An exposed β-strand poses a particular chemical problem. Its backbone offers hydrogen bonds to almost any strand that lines up beside it, so a binder must find its specificity among the surrounding side chains. On our target, a bacterial DUF1036 domain-containing protein, these are a mixture of threonines, aromatic and aliphatic groups, and charged residues on neighboring loops.

The target sequence: MKASDGRTHRRATRFLLAFALLAILSAPARADFRVCNKTHALINIAVGTDAGEAFKTEGWWVATPGSCATPIRGPLKSRFVYLYATDIDGVDLVTGTATMCIDRGKFTAFGADNCWRRGLQAVTFAEIDTLDSSDWTTFLTDPRK

The starting design, an 88-residue minibinder: MKEYLPKLKKKLEKFQNEHPDEFSSINYNQDEAKKFKEVLKSRGFDISDLSDNELADLYADIEFYLKVKKIISYKDLSKEEILEILKI

Structure prediction before any mutation:
Amino acid sequence: MKASDGRTHRRATRFLLAFALLAILSAPARADFRVCNKTHALINIAVGTDAGEAFKTEGWWVATPGSCATPIRGPLKSRFVYLYATDIDGVDLVTGTATMCIDRGKFTAFGADNCWRRGLQAVTFAEIDTLDSSDWTTFLTDPRK
Amino acid sequence: MKEYLPKLKKKLEKFQNEHPDEFSSINYNQDEAKKFKEVLKSRGFDISDLSDNELADLYADIEFYLKVKKIISYKDLSKEEILEILKI
């Protein structure tokens, strides 16, 4: 198949170009909720999302200094995301008012009520208003000394 | 542009230690990324060597500096002012 045989190539090329043009005309994927560590220490990250009938909290992601974690993958489905983060000494890196449940190890919890009765710990998550964006990045910096 | 990143991070670490005010978070999304890229390009910076993550990290570093210096927006900065930030 030579360049001069372009009628057959043009039909196959037009299908491939149409797929490529459709992909190019699609906005780049705007996705994920990322948490980036701009502190000097390891950080631990838990997130809360509205799972419909209940809030869901999940942990833990760990980010080294200068790295990011991606606790929520894919386009964000809710305007509000809830974030809890600590340093290695358990010092909170975010300020919030939304009480939700966590556990010491890897966890997924549904519902924000009665944490202690369920063997879970209640902590305050920050409410992040993503402004209906499908993607969001929060950079955490060192807390006040 | 990428050549400035390691020096900026080191200097902002020192700057952050000298200004212990609480700056617990800086927020970013792709709408802000588009605006930030447009400003950098309009000032004559070549950002083609930056990944999306490197661009986001640069944004956070500049925004931290601006918040400490009480500068309202990177959109008001000239090329020379941005270069001064990158070289601190």

Every structure and outcome here reflects a computational model's picture of the interface, and none comes from an experiment.

In the starting complex, binder Ser24, Ile26 and Tyr28 pair backbone to backbone with target Thr141, Phe139 and Thr137, respectively. The binder's third helix supplies a second surface, where Asp57 and Asp61 form salt bridges with target Lys38 and Ala60 rests against target Lys38 and Phe139. Each round mutates the best design so far, called the baseline, and is judged against it.

Round 1 makes Y28F, which is predicted to be deleterious. In the binder's strand, Tyr28 both pairs with and leans against target Thr137. Phenylalanine keeps the backbone hydrogen bond but loses the packing, and a new hydrogen bond from binder Gln30 to the backbone of target Arg30 does not compensate. The hydroxyl may help seat the ring, and Tyr28 stays.

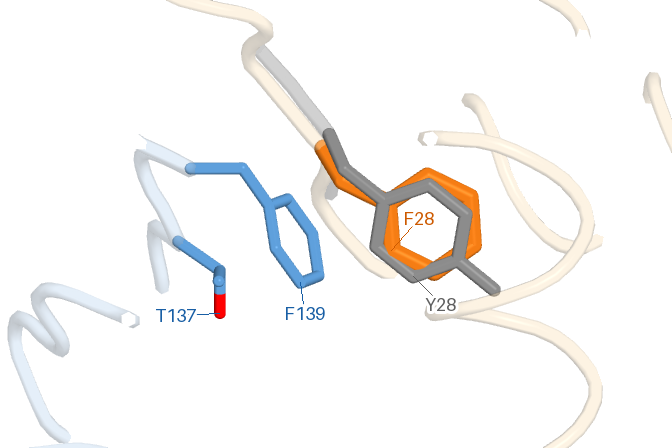
Y28F beside target Thr137 and Phe139, with the old side chain in gray, the new one in orange and target residues in blue. The close-ups each come from a single predicted structure, whose polar contacts are dashed; the description keeps to bonds found in a majority of the models.

Round 2 tries N27L, and the result is a large predicted loss. Asn27, also in the binder's strand, hydrogen-bonds to target Trp136 and Thr138 while lying against the tryptophan. The leucine variant cannot be placed reliably on the target, so its contacts are unknown. Leucine is similar in size to asparagine but has no amide, which suggests that polar bonding is what matters here.

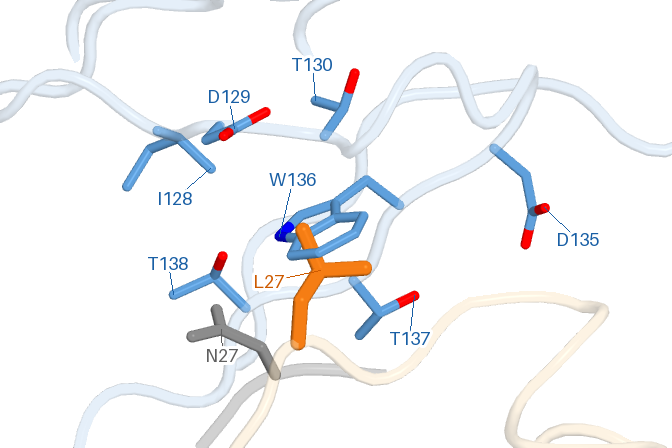
N27L laid onto the baseline's pose, with target residues including Trp136, Thr137 and Thr138.

In round 3, S24K is computed to be strongly unfavorable. Binder Ser24 sits in the loop leading into the strand and pairs with target Thr141. With lysine, again, no trustworthy complex emerges. Lysine could in principle make the same backbone bond, so the contacts do not explain the result, though its charge may be poorly suited to nearby nonpolar groups on the target.

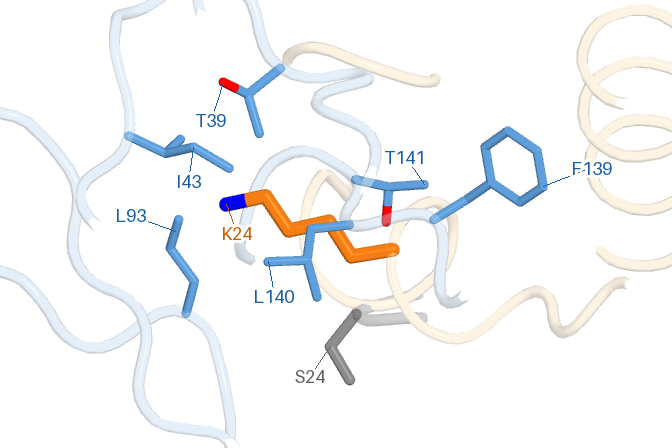
S24K laid onto the baseline's pose, with target residues including Ile43, Leu93, Leu140 and Thr141.

Round 4 introduces F23S and yields a predicted gain. Phe23, in the same binder loop, makes a backbone hydrogen bond to target Thr141, whereas Ser23 only grazes target Asp142. Binder Ala56 also loses its contact with target Phe139. These changes offer no evident reason for an improvement, but a small polar residue may let the loop settle more easily. F23S enters the baseline.

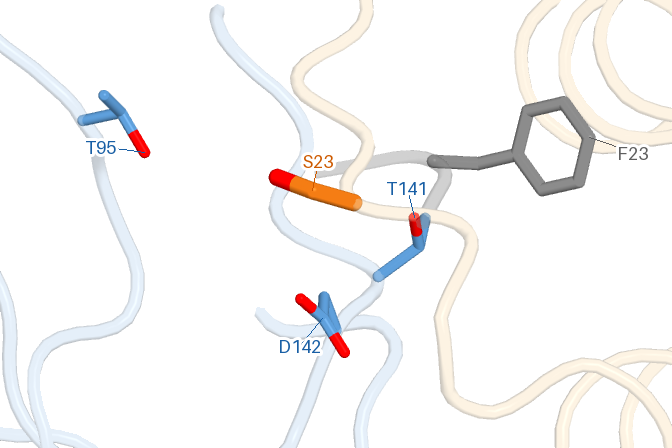
F23S with target Thr95, Thr141 and Asp142.

Round 5 combines S24F+N53D, a pair predicted to be beneficial. Binder Phe24 keeps the backbone hydrogen bonds that serine makes to target Thr141, and its neighbor Ser23 now rests on target Pro143. On the third helix, Asn53 has only marginal contact with target Arg34 in the baseline, while Asp53 forms a salt bridge with it.

Adding a complementary charge with almost no change in shape is a plausible source of the gain, but neither mutation is tested alone. We can say that position 24 accommodates a large side chain in this background, so size alone is unlikely to explain the lysine result. Both mutations are carried forward.

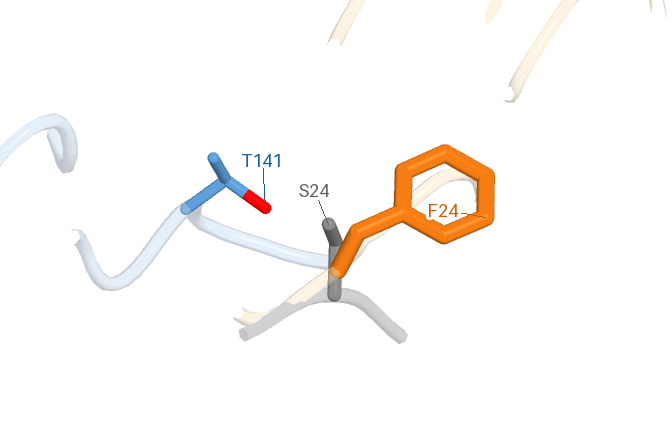
S24F with target Thr141.

Round 6 makes S25I, which is computed to be favorable. Ser25, in the binder's strand, merely brushes target Thr138, Phe139 and Leu140. Isoleucine reaches target Val94, making a hydrophobic contact with a β-branched side chain of the kind that suits strands.

The preceding binder loop also engages more closely. Pro20 packs against target Lys145 and forms a backbone hydrogen bond with it, and Ser23 hydrogen-bonds to the backbone of target Asp142. One reading is that anchoring the strand helps organize the loop. S25I joins the baseline.

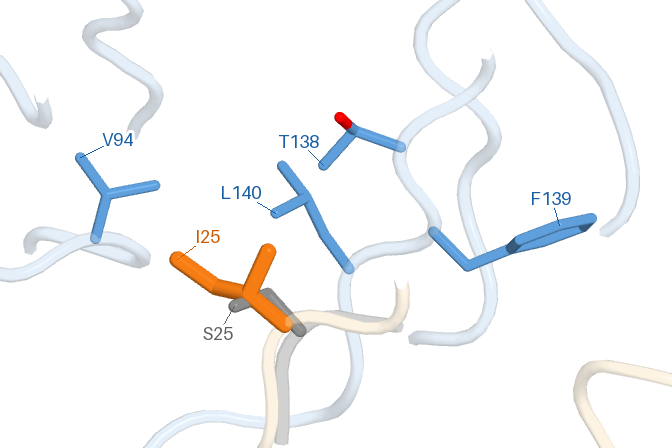
S25I with target Val94, Thr138, Phe139 and Leu140.

Round 7 tests N17Y and gives a predicted loss. Asn17, on the binder's first helix, is at the edge of contact with target His40, and tyrosine finds no consistent partner. Meanwhile binder Pro20 loses its bond to target Lys145, and binder Ser23 comes away from target Arg144. A peripheral residue may thus matter through its effect on a nearby loop. The baseline keeps Asn17.

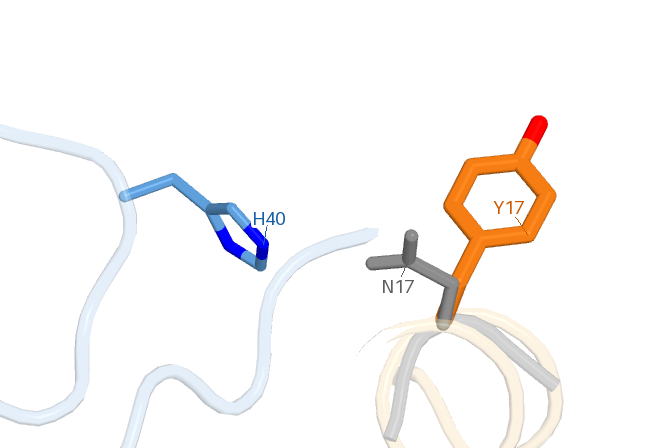
N17Y with target His40.

In round 8, D57Q is predicted to be neutral. The salt bridge from Asp57 on the binder's third helix to target Lys38 disappears, leaving glutamine in faint contact with target Lys38, Cys68 and Phe139. Binder Asp61 also pairs with that lysine, which may make one carboxylate dispensable. With nothing gained, the baseline is unchanged.

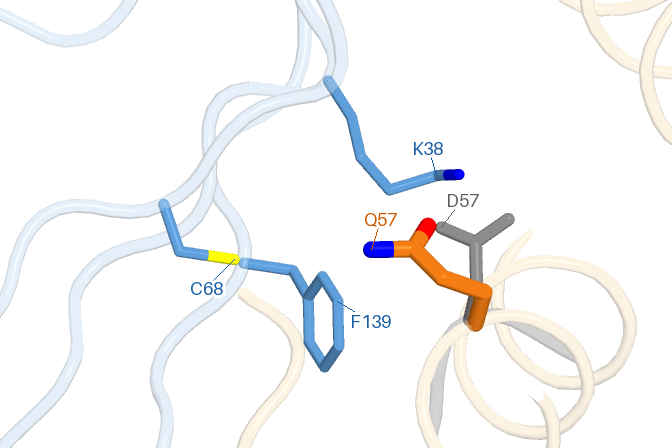
D57Q with target Lys38, Cys68 and Phe139.

Round 9 pairs N17H+D21Q, and the combination is computed to be unfavorable. Binder position 17 trades a glancing contact with target His40 for one with Arg144. In the binder's loop, Asp21 skims target Arg144, and Gln21 skims both it and Pro143. Binder Pro20 shifts from target Lys145 to Arg144, and binder Ser23 loses its bond to target Asp142. Removing a negative charge near this basic stretch could contribute, but the two mutations cannot be separated. Neither is kept.

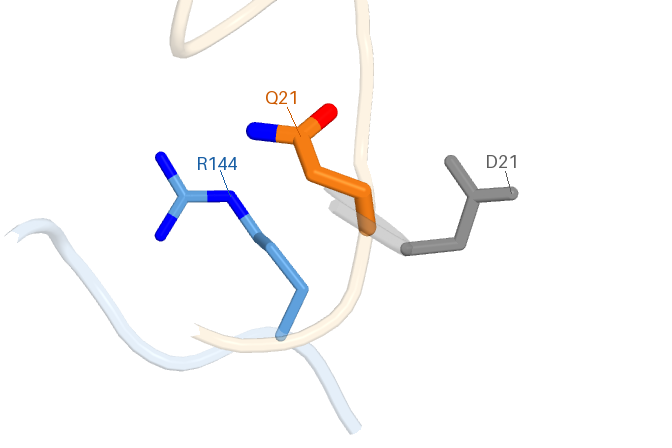
D21Q with target Arg144.

Round 10 makes D53W, a large predicted loss. The new ring on the binder's third helix lies against target Cys36, Cys68 and Phe139, but the salt bridge to target Arg34 is gone. The binder's loop also gives up its hydrogen bonds to target Asp142 and Lys145 and its packing against Arg144. Added nonpolar contact appears to be a poor exchange for a compact, well-placed charge, and Asp53 remains.

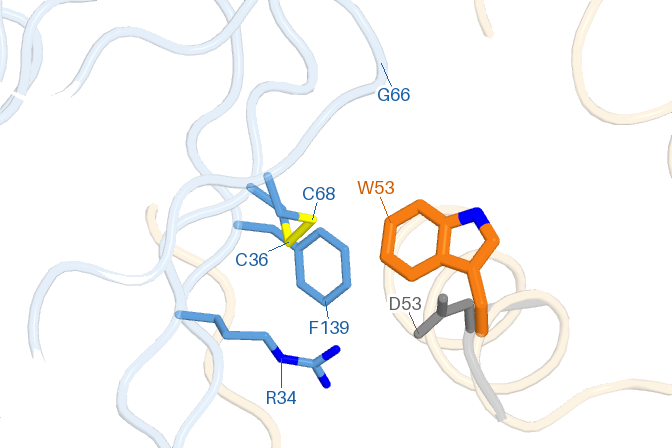
D53W with target Arg34, Cys36, Gly66, Cys68 and Phe139.

For round 11 the mutation is Y28W, predicted to be strongly deleterious. Locally little changes: like tyrosine, tryptophan pairs with target Thr137 and lies against Thr137 and Phe139. The losses appear farther away, where binder Pro20 leaves target Lys145 and binder Ser23 no longer bonds to target Asp142. The larger ring may shift how the strand sits. With phenylalanine also falling short, aromatic character alone seems insufficient at this position.

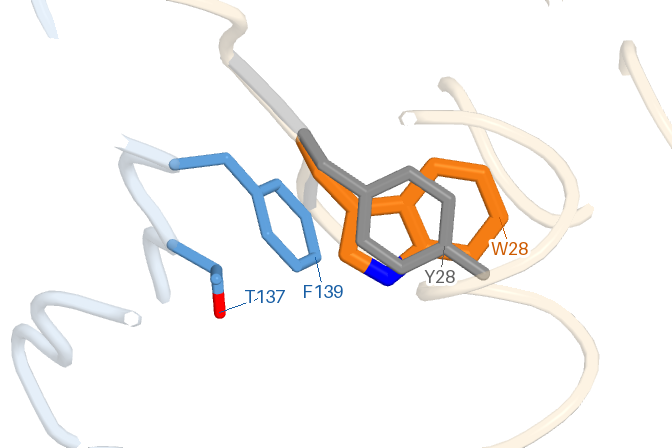
Y28W with target Thr137 and Phe139.

Round 12 applies S23F+I25S and is computed to be highly unfavorable. Both binder positions return to their starting residues. Phe23 rests on target Asp142 and Pro143 but lacks serine's hydrogen bond to the Asp142 backbone, and Ser25 no longer reaches target Val94. The bond from binder Pro20 to target Lys145 goes too. This agrees with rounds 4 and 6, although it does not apportion the loss, and the baseline retains Ser23 and Ile25.

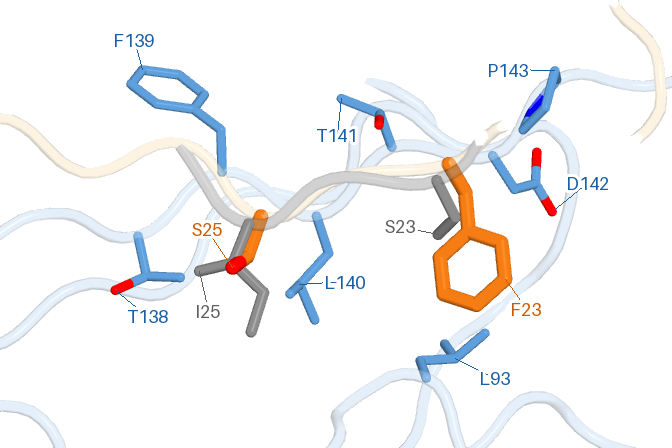
S23F+I25S with target residues including Thr138, Phe139, Leu140, Asp142 and Pro143.

Round 13 tries A60S, and a large predicted loss follows. Ala60, on the binder's third helix, fits against target Lys38 and Phe139. Serine still touches the phenylalanine and now hydrogen-bonds to the lysine, yet the binder's loop loses its bonds to target Asp142 and Lys145 and its contact with Arg144. A hydroxyl must shed water to enter a snug, largely nonpolar space, and that cost may exceed the value of the new bond. Ala60 stays.

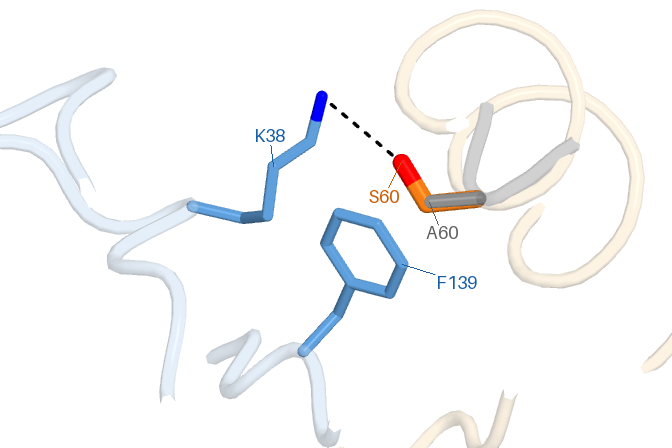
A60S with target Lys38 and Phe139.

In round 14, N29K is predicted to be severely deleterious. Asn29, just past the binder's strand, hydrogen-bonds to target Ser133 and nestles against Asp135 and Trp136. Lysine retains only the tryptophan contact and forms no salt bridge with the aspartate. The same loop contacts are lost as in round 13. A short amide probably matches this spot better than a long, flexible cation, even with an acid nearby.

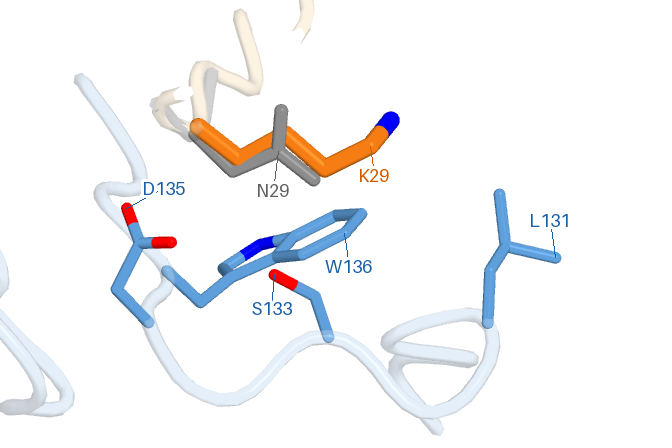
N29K with target Leu131, Ser133, Asp135 and Trp136.

Round 15 makes Q30W, which is computed to be unfavorable. Gln30, at the start of the binder's second helix, lies against target Arg30 and Asp135. Tryptophan keeps the arginine contact and the backbone hydrogen bond to Asp135, but no longer packs against the aspartate. The binder's loop again loosens from target Asp142, Arg144 and Lys145. A slender polar side chain may fit better between two charged residues, and Gln30 is retained.

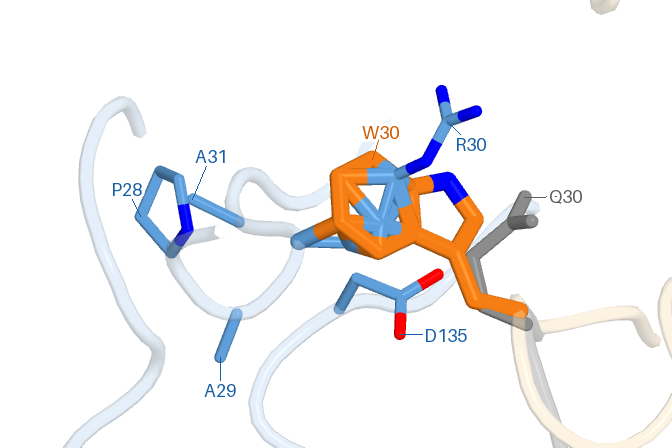
Q30W with target Pro28, Ala29, Arg30, Ala31 and Asp135.

Round 16 combines I25V+I26L for a predicted loss. In the binder's strand, Val25 is one carbon smaller than isoleucine and contacts target Leu140 instead of Val94. Leu26 preserves the pairing and packing with target Phe139 and adds contact with Thr141, but the loop's bonds to target Asp142 and Lys145 disappear. The cause could be shorter reach at 25, lost β-branching at 26, or both. The two isoleucines stay.

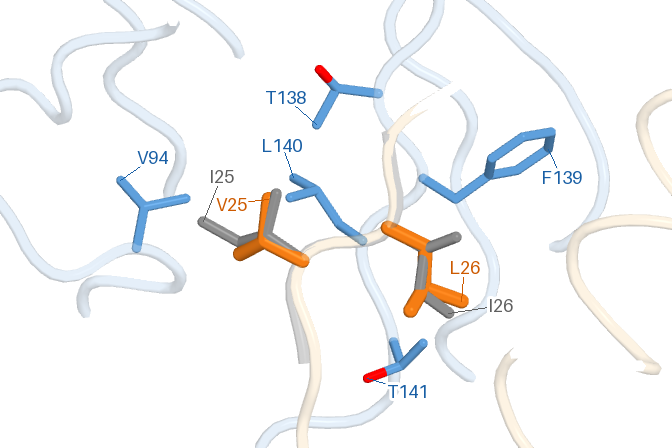
I25V+I26L with target Val94, Thr138, Phe139, Leu140 and Thr141.

Round 17 tests N17Y+S23A, which is predicted to be deleterious. Binder Tyr17 has only a light contact with target Arg144, replacing asparagine's with His40. Binder Ala23 still rests on target Pro143 but loses the contact with Arg144 and, lacking a hydroxyl, the bond to Asp142. Binder Pro20 also parts from target Lys145. Because N17Y is unfavorable alone, the cost of S23A remains uncertain.

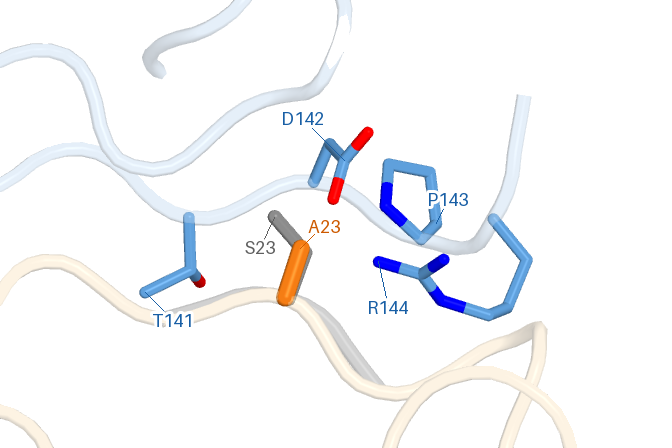
S23A with target Thr141, Asp142, Pro143 and Arg144.

The best design overall is therefore the baseline set in round 6. It carries F23S+S24F+S25I+N53D, shows a large predicted gain over the start, and has a confidently modelled interface.

Its sequence: MKEYLPKLKKKLEKFQNEHPDESFIINYNQDEAKKFKEVLKSRGFDISDLSDDELADLYADIEFYLKVKKIISYKDLSKEEILEILKI

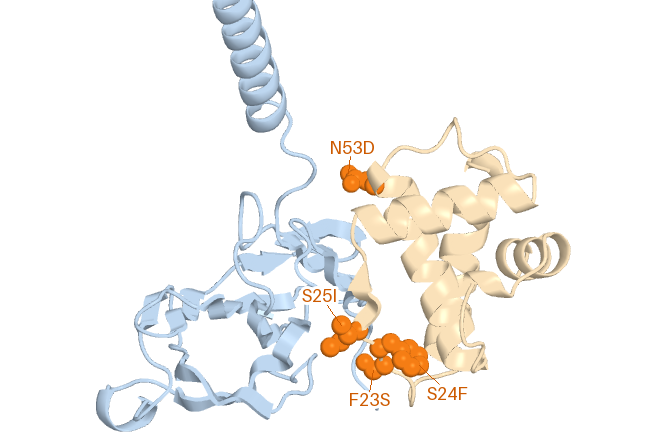
The whole complex, with the target in pale blue, the binder in pale orange and the side chains of F23S+S24F+S25I+N53D as orange spheres.

The predictions favor a binder that pairs its backbone at positions 24, 26 and 28 with target Thr141, Phe139 and Thr137, then supports that pairing with closely matched side chains. Along the binder's strand, this means isoleucine at 25 to reach target Val94, with Ile26 beside it, and tyrosine at 28. Amides are preferred at 27, 29 and 30, facing the target stretch from Ser133 to Thr138. In the preceding loop, the favored design has a small polar Ser23 and accommodates Phe24. The bonds from binder Ser23 and Pro20 to target Asp142 and Lys145 often vanish in poorer variants, though this may be a symptom as much as a cause.

On the binder's third helix, the predictions favor a small nonpolar Ala60 against target Phe139 and a design with Asp53 opposite target Arg34. The charge at 57 appears dispensable while binder Asp61 still meets target Lys38. The changes to avoid are lysine at 24 or 29, leucine at 27, a hydroxyl at 60, phenylalanine or tryptophan at 28, and bulky aromatic rings at 17, 23, 30 or 53.